The target is large ribosomal subunit protein bL21.

Target sequence: MYAVIKTGGKQYRVEVGNKLKVETLPAEVGSDIQLDQVLMIADGEAISAGAPLLDQAKVSATVVSHGRHDKIRIFKMRRRKHYRKQQGHRQNYTEIQITGISA

Starting nanobody, numbered sequentially along the chain: QVQLQESGGGLVQAGGSLRLSCAASGGTDSIFVMGWFRQAPGKEREFVAASIAKLGVSYYADSVRGRFTISRDNAKNTVYLEMNSLKPEDTAVYYCAAGTDPDAPPIYEEAYDFWGQGTQVTVSS

Computed backbone of the complex, before any changes:
Amino acid sequence: MYAVIKTGGKQYRVEVGNKLKVETLPAEVGSDIQLDQVLMIADGEAISAGAPLLDQAKVSATVVSHGRHDKIRIFKMRRRKHYRKQQGHRQNYTEIQITGISA
Amino acid sequence: QVQLQESGGGLVQAGGSLRLSCAASGGTDSIFVMGWFRQAPGKEREFVAASIAKLGVSYYADSVRGRFTISRDNAKNTVYLEMNSLKPEDTAVYYCAAGTDPDAPPIYEEAYDFWGQGTQVTVSS
């Protein structure tokens, strides 16, 4: 059984137990979240596809970790208001683990 | 200036259902998160649920998980809270809130800049 979800403008094929890196979420490690944008669910031969979303489908996940490109300089960049507005090139991510898929 | 208007509160028997609505107006393009908090008499206000439409993510307090569902109608700038299997412990004033800070965790009141007046939900036993 797998689902295709959309988060942060990207699509992911997921199964329960999968870990994936997504756009940064404002959540603490260990938090439970729901991914509401489900495009399709496949359960063996049974395939459900949304137009464009499956309104009743829900995918549950837990926040595992957050990653950063420049751990040493992050705090100093936040204090430079002018540079902060001009320096938006760092890629941060949140790692999540899929805990449930339901229709 | 963002303004929030709740509706849908009322009196319901235990085991019943209610749907709360919160319509946002004014400056709504800046809204990153919308959520629900509640305050029972003599208690601190507590987080219930939140939705970040841009990310397609929802958050729920443990006490309501599986019973409450948050959803959004982005065309109307409206968030809903579907409350099922209501218990007397759910009796509270429910507040809609909206925040603009994408770095602030949605479970904390500090993430929210705008608040509605609240709507009373009473669950009788």
């Amino acid at each position: 059984m797998y689902a295709v979800i959309k988060t942060g403008g990207k699509q992911y094929r997921v199964e329960v137990g999968n870990k994936l890196k997504v756009e940064t979420l404002p959540a603490e490690v260990g938090s439970d979240i729901q991914l509401d944008q489900v495009l399709m669910i496949a359960d063996g031969e049974a395939i459900s596809a949304g137009a464009p979303l499956l309104d009743q489908a829900k995918v549950s996940a837990t926040v595992v970790s957050h990653g950063r490109h420049d751990k040493i300089r992050i705090f100093k960049m936040r204090r430079r208001k002018h540079y902060r507005k001009q320096q938006g090139h760092r890629q941060n991510y949140t790692e999540i683990q899929i805990t449930g898929i339901s229709a | 200036q963002v303004q929030l208007q709740e509706s849908g509160g009322g009196l319901v028997q235990a085991g019943g259902s209610l749907r709360l609505s919160c319509a946002a107006s004014g400056g709504t393009d800046s809204i990153f998160v919308m959520g629900w908090f509640r305050q029972a008499p003599g208690k601190e206000r507590e987080f219930v649920a939140a939705s970040i439409a841009k990310l397609g993510v929802s958050y729920y307090a443990d006490s309501v998980r599986g019973r409450f569902t948050i959803s959004r109608d982005n065309a109307k700038n409206t968030v809903y809270l579907e409350m099922n299997s209501l218990k007397p412990e759910d009796t509270a004033v429910y507040y809609c809130a909206a925040g603009t800070d994408p770095d602030a965790p949605p479970i904390y009141e500090e993430a929210y800049d705008f608040w509605g007046q609240g709507t009373q939900v009473t669950v009788s036993s």

All structures and binding outcomes here are computational estimates, and none has been measured.

## Mutant 1: Leu55Ser

Binder Leu55, in CDR2, rests against target Leu25 and makes a backbone hydrogen bond to target Thr7. With serine in its place, predicted affinity is far lower than for the starting nanobody, which remains the working design. The mutant finds no reliable binding position, possibly because a small polar side chain cannot replace leucine's nonpolar packing.

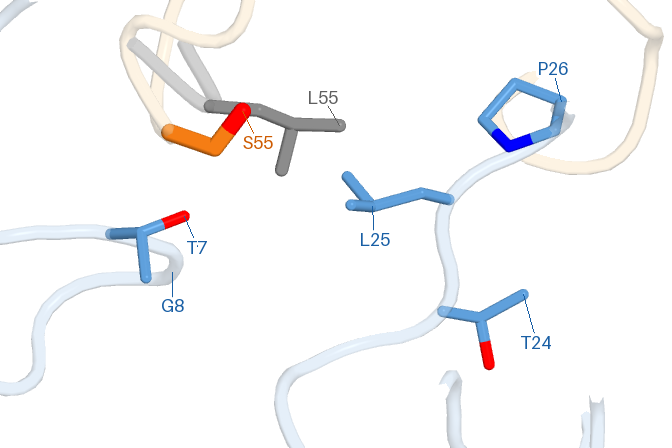
Leu55Ser near target Thr7 and Leu25, with the old side chain gray, the new one orange and target residues blue. Dashes in these pictures mark polar contacts in a single prediction; some don't hold up in repeat predictions, and the text doesn't count them.

## Mutant 2: Ser58Arg and Asp103Trp

In the binder, CDR2 Ser58 pairs its backbone with target Gln34 and hydrogen-bonds to target Asp36, while CDR3 Asp103 only grazes target Pro26. The double mutant scores below the working design and is dropped. Its placement on the target is uncertain. Both replacements add considerable bulk, but their effects cannot be separated.

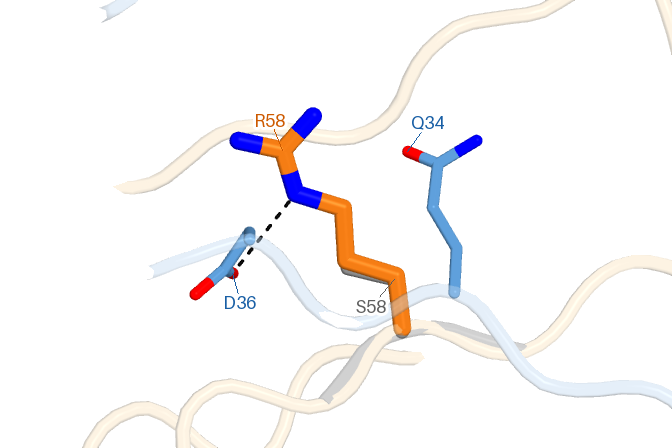
Ser58Arg beside target Gln34 and Asp36.

## Mutant 3: Gly56His

Gly56 in the binder's CDR2 shares a backbone-to-backbone hydrogen bond with target Asp36. The histidine mutant is expected to be a much weaker binder, so glycine stays. No dependable complex emerges. This close backbone approach may need glycine's small size or its unusual freedom to bend.

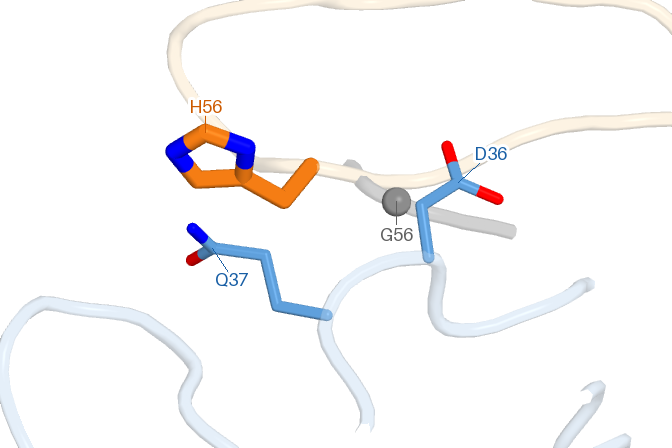
Gly56His with target Asp36 and Gln37.

## Mutant 4: Ser58Asp and Tyr108Phe

Binder Ser58 bonds to target Gln34 and Asp36, and Tyr108 in CDR3 both leans on and hydrogen-bonds to target Glu28. Changing the two gives a far lower predicted affinity, and neither mutation is kept. The new contacts cannot be read with confidence. Aspartate could repel target Asp36, and phenylalanine lacks a hydroxyl to offer Glu28, so either or both may be responsible.

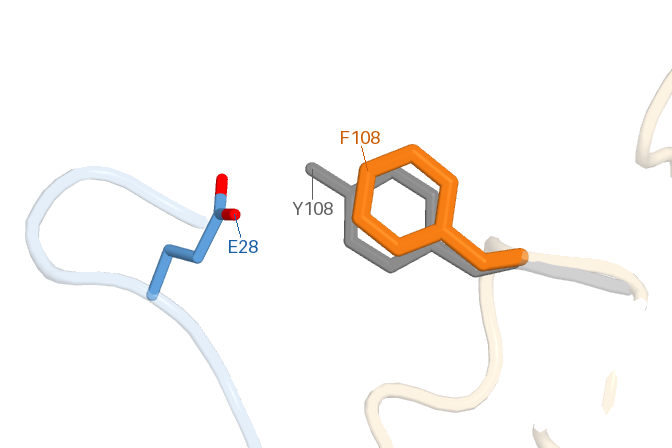
Tyr108Phe, laid onto the earlier design's pose, beside target Glu28.

## Mutant 5: Leu55Tyr and Val57Ala

Two nonpolar CDR2 contacts change: binder Leu55 lies against target Leu25, and binder Val57 against target Ile33. This mutant scores far below the working design and is set aside. It has no well-defined bound arrangement. Enlarging one side chain while shrinking the other may spoil the fit, though this pair alone cannot show which matters more.

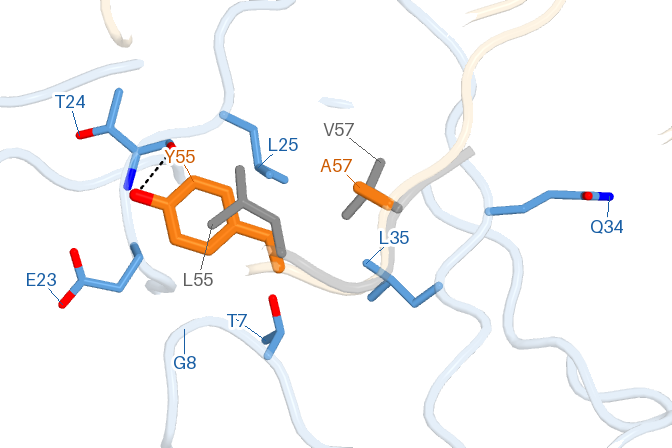
Leu55Tyr and Val57Ala among target Thr7, Glu23, Leu25, Gln34 and Leu35.

## Mutant 6: Leu55Tyr

Tyrosine alone now replaces binder Leu55, the partner of target Thr7 and Leu25. Predicted affinity is lower, and the working design keeps leucine. Tyrosine preserves both contacts and also reaches target Gly8, so the contacts do not explain the loss. The drop is smaller than in mutant 5, suggesting that Val57Ala adds harm of its own there.

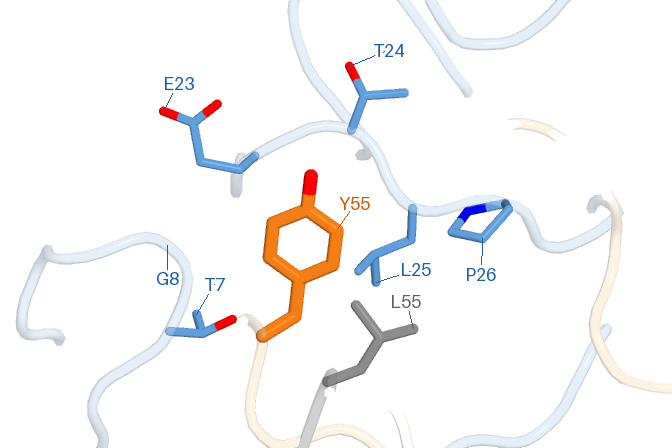
Leu55Tyr near target Thr7, Gly8 and Leu25.

## Mutant 7: Ile52Val

Binder Ile52, in CDR2, sits against target Pro26. Valine is just one carbon smaller. The mutant is expected to be a far weaker binder and is discarded. No trustworthy pose is available, but the missing carbon may be needed for snug packing on the proline ring.

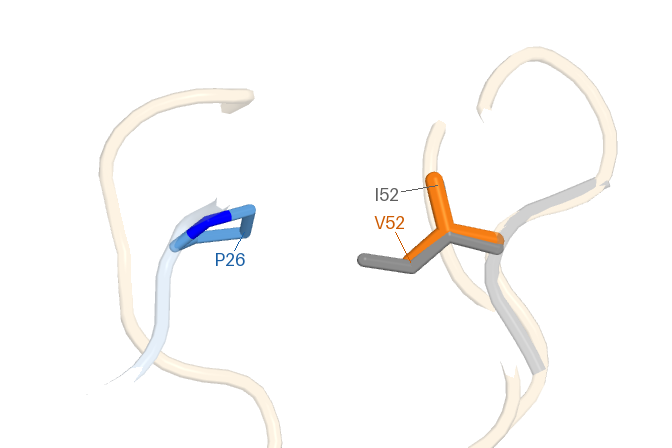
Ile52Val next to target Pro26.

## Mutant 8: Ser58Asn

Asparagine replaces binder Ser58, which has a backbone pairing with target Gln34 and a hydrogen bond to target Asp36. The mutant scores above the working design and takes its place.

Asn58 retains both interactions and adds another hydrogen bond to Gln34. Elsewhere, binder framework Tyr60 gains a hydrogen bond to Gln34 and binder Arg72 forms a salt bridge with Asp36, while binder Leu55 loses its packing against target Leu25. The neutral amide, able to donate and accept hydrogen bonds, probably suits these two polar target residues and helps the framework settle against them.

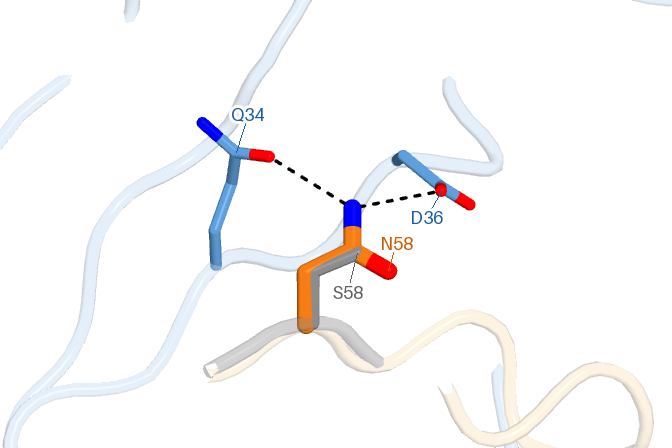
Ser58Asn with target Gln34 and Asp36.

## Mutant 9: Ile107Arg

Ile107 in the binder's CDR3 has no consistent contact with the target. Predicted affinity is higher with arginine, and Ile107Arg joins Ser58Asn in the working design. Arg107 only brushes target Glu28, with no salt bridge evident. A positive charge near this acidic residue may help, but so light a contact does not fully explain the gain.

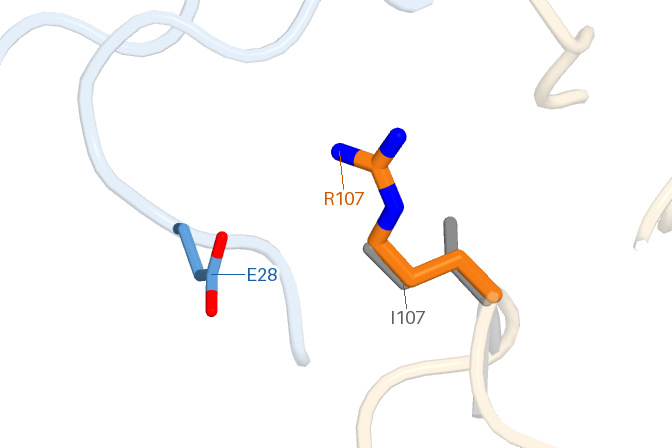
Ile107Arg near target Glu28.

## Mutant 10: Asn58Thr and Asp103Phe

Binder Asn58 hydrogen-bonds to target Gln34 and Asp36, while binder Asp103 hardly reaches target Pro26. Together the mutations score far below the working design, which is unchanged.

Thr58 holds only the backbone pairing with Gln34, and Phe103 stays marginal to Pro26. The binder also loses the Tyr60 hydrogen bond and Arg72 salt bridge, although its Leu55 regains target Leu25. Loss of the polar network is a plausible cause, but a cost from Asp103Phe cannot be excluded.

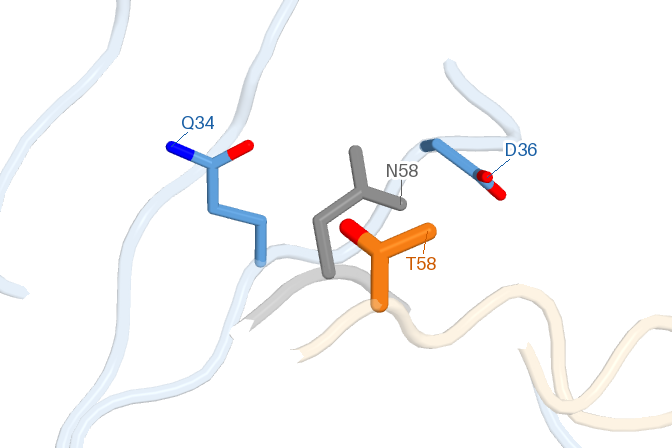
Asn58Thr beside target Gln34 and Asp36.

## Mutant 11: Phe32Tyr and Pro102Tyr

The binder's Phe32 in CDR1 and Pro102 in CDR3 each make glancing contact with target Pro26. Predicted affinity is about the same with two tyrosines, and they are not carried forward. Both still only skim Pro26, which suggests that these positions contribute little to the interface.

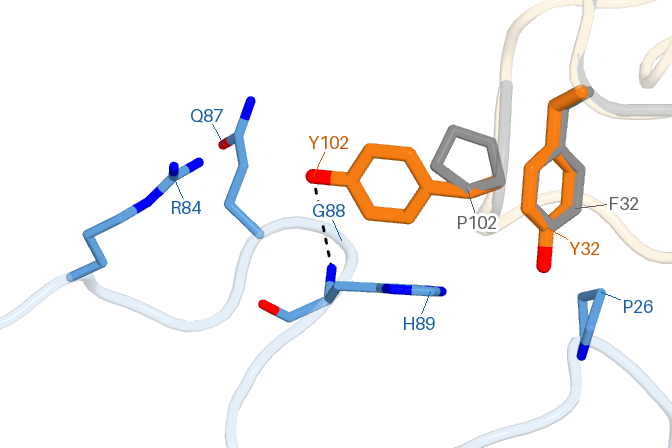
Pro102Tyr and Phe32Tyr with target Pro26, Arg84, Gln87 and His89.

## Mutant 12: Asn58Leu

Binder Asn58, hydrogen-bonded to target Gln34 and Asp36, becomes a nonpolar residue of similar size. The result is expected to be a weaker binder, so asparagine is retained.

Leucine keeps the backbone pairing and lies against target Gln34, Asp36 and Lys58, but the side-chain hydrogen bonds vanish, as do the binder's Tyr60 hydrogen bond and Arg72 salt bridge. Binder Leu55 trades target Glu23 for Leu25. Packing at binder position 58 apparently cannot make up for the polar network.

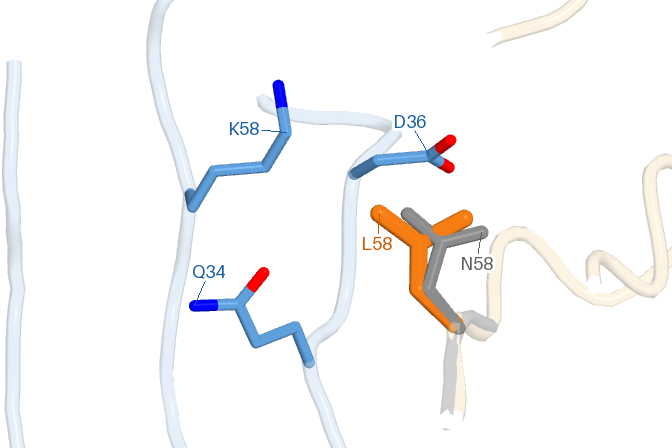
Asn58Leu among target Gln34, Asp36 and Lys58.

## Mutant 13: Leu55Met and Tyr59Phe

In the working design, Leu55 touches target Glu23 and makes its backbone bond to target Thr7. Binder Tyr59, also in CDR2, covers target Ala27 and Ile33. The double mutant has higher predicted affinity and becomes the working design.

Met55 keeps the Thr7 bond and contacts target Gly8, Glu23 and Leu25 together, while Phe59 has the same partners as tyrosine. Flexible methionine may follow this surface better than branched leucine or a rigid ring, though neither mutation is tested alone.

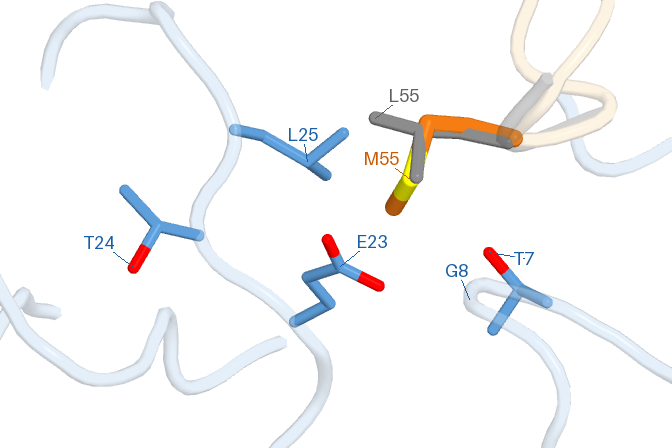
Leu55Met with target Thr7, Gly8, Glu23 and Leu25.

## Mutant 14: Asp103Asn and Pro106Leu

In the binder's CDR3, Asp103 lies at the fringe of target Pro26 and Pro106 presses against it. The mutant scores below the working design and is not kept. Both new residues contact Pro26 much as before, but binder Met55 loses target Gly8. Removing proline may loosen the loop, although the lost charge at 103 could also matter.

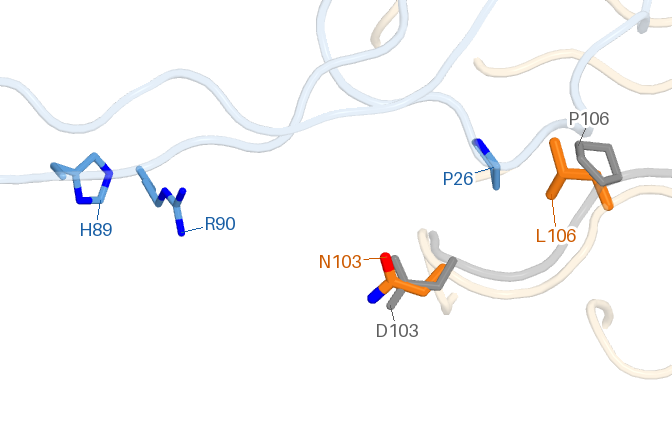
Asp103Asn and Pro106Leu near target Pro26, His89 and Arg90.

## Mutant 15: Pro105Phe

Binder Pro105, in CDR3, has only faint contact with target Pro26. Phenylalanine leaves predicted affinity essentially unchanged, and proline stays. The new ring spreads across target Pro26, Ala27 and Glu28. The contacts do not reveal why this extra packing brings no benefit; perhaps lost loop rigidity offsets it.

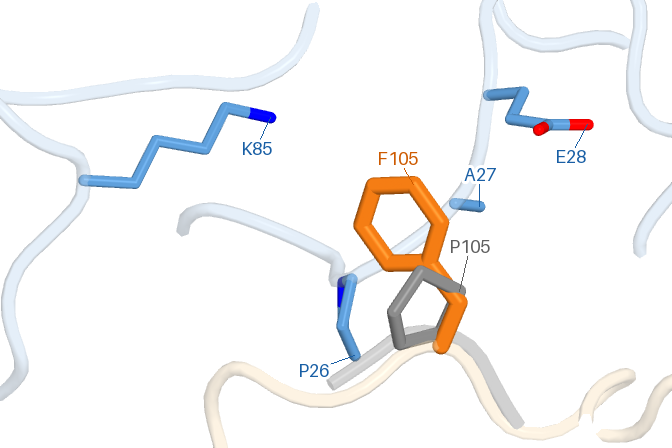
Pro105Phe with target Pro26, Ala27, Glu28 and Lys85.

## Mutant 16: Gly56Asn and Pro106Tyr

Binder Gly56 pairs with the backbone of target Asp36, and binder Pro106 rests on target Pro26. Predicted affinity is much lower after both are replaced, so the working design stands.

Asn56 keeps the pairing and adds a hydrogen bond and packing with target Gln37, while Tyr106 touches target Pro26 and Ala27. Binder Asp62 is no longer close to the like-charged target Asp32, but binder Tyr108 loses its hydrogen bond to target Glu28. That loss, or backbone strain from either mutation, may outweigh the gains.

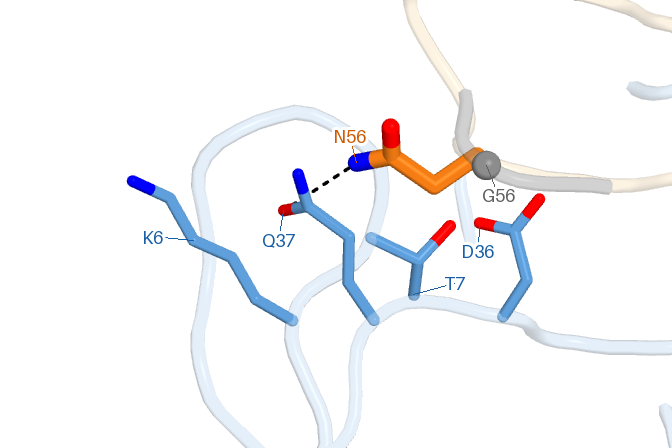
Gly56Asn among target Lys6, Thr7, Asp36 and Gln37.

## Mutant 17: Val57Asn

Val57 of the working design nestles against target Leu25 and Ile33. The asparagine mutant scores far below that design and is dropped. It settles into no convincing pose. A polar amide is probably a poor match for these two hydrocarbon side chains.

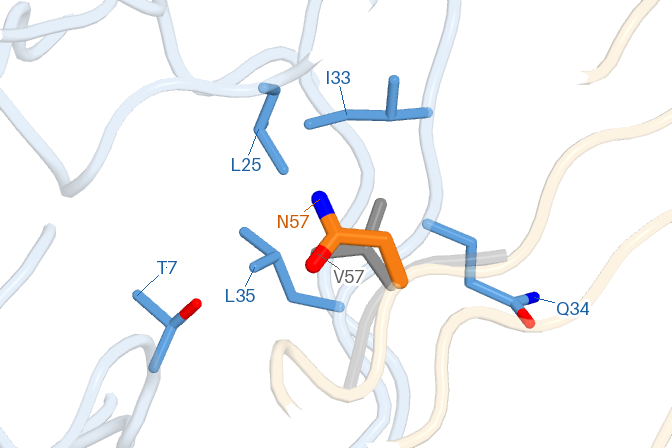
Val57Asn, laid onto the earlier design's pose, near target Leu25, Ile33 and Leu35.

## Mutant 18: Gly56Lys

Lysine replaces binder Gly56, the backbone partner of target Asp36. A much weaker binder is expected, and glycine remains. The bound geometry is uncertain. As with histidine, the likely difficulty is fitting a side chain into a backbone arrangement suited to glycine.

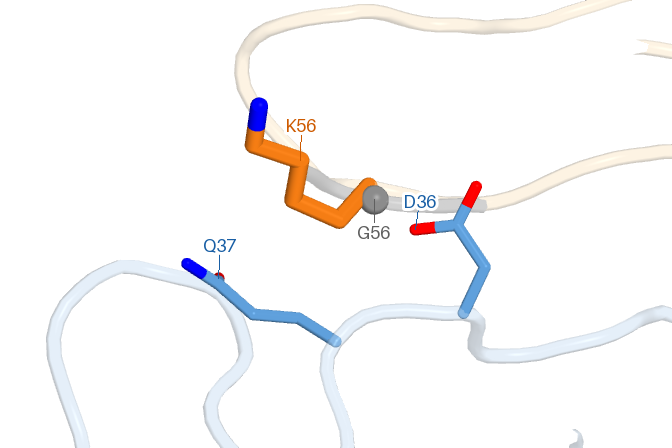
Gly56Lys beside target Asp36 and Gln37.

## Final design

The best design is mutant 13, which carries Leu55Met, Ser58Asn, Tyr59Phe and Ile107Arg. Its predicted affinity is far higher than that of the starting nanobody, and its interface is modelled with confidence.

Final sequence: QVQLQESGGGLVQAGGSLRLSCAASGGTDSIFVMGWFRQAPGKEREFVAASIAKMGVNFYADSVRGRFTISRDNAKNTVYLEMNSLKPEDTAVYYCAAGTDPDAPPRYEEAYDFWGQGTQVTVSS

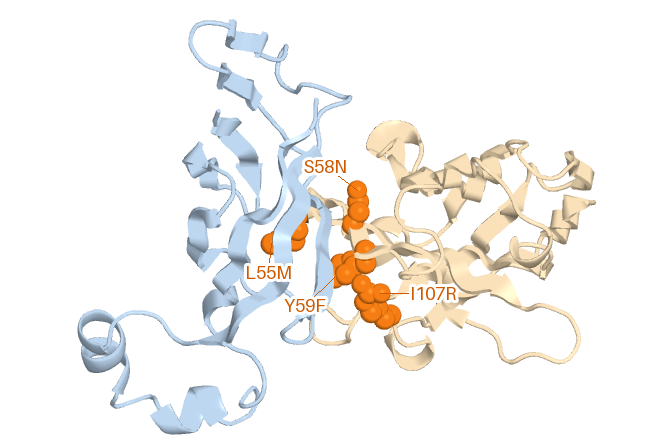
The whole final complex, with the target pale blue, the binder pale orange and side chains that differ from the start as orange spheres.

## What the target wants

The predictions favor an interface built on CDR2, with binder Gly56 and Asn58 pairing backbones with target Asp36 and Gln34. Position 56 favors glycine. Position 58 favors asparagine's neutral amide, supported by framework Tyr60 and Arg72, while framework Arg65 makes a salt bridge to target Asp32. These framework positions are not tested by mutation.

Around this polar core, nonpolar binder side chains are favored: Ile52 on target Pro26, Val57 on target Leu25 and Ile33, an aromatic ring at 59 on target Ala27 and Ile33, and probably flexible methionine at 55. In CDR3, the best design keeps Pro106 on target Pro26, with Tyr108 hydrogen-bonded to target Glu28 and positively charged Arg107 nearby.

The predictions argue against adding a side chain at binder position 56, shortening Ile52, making 57 smaller or polar, placing serine or tyrosine at 55, and giving up the hydrogen bonds at 58. Extra aromatic bulk at the edge of the interface brings no predicted gain, even where it adds contacts.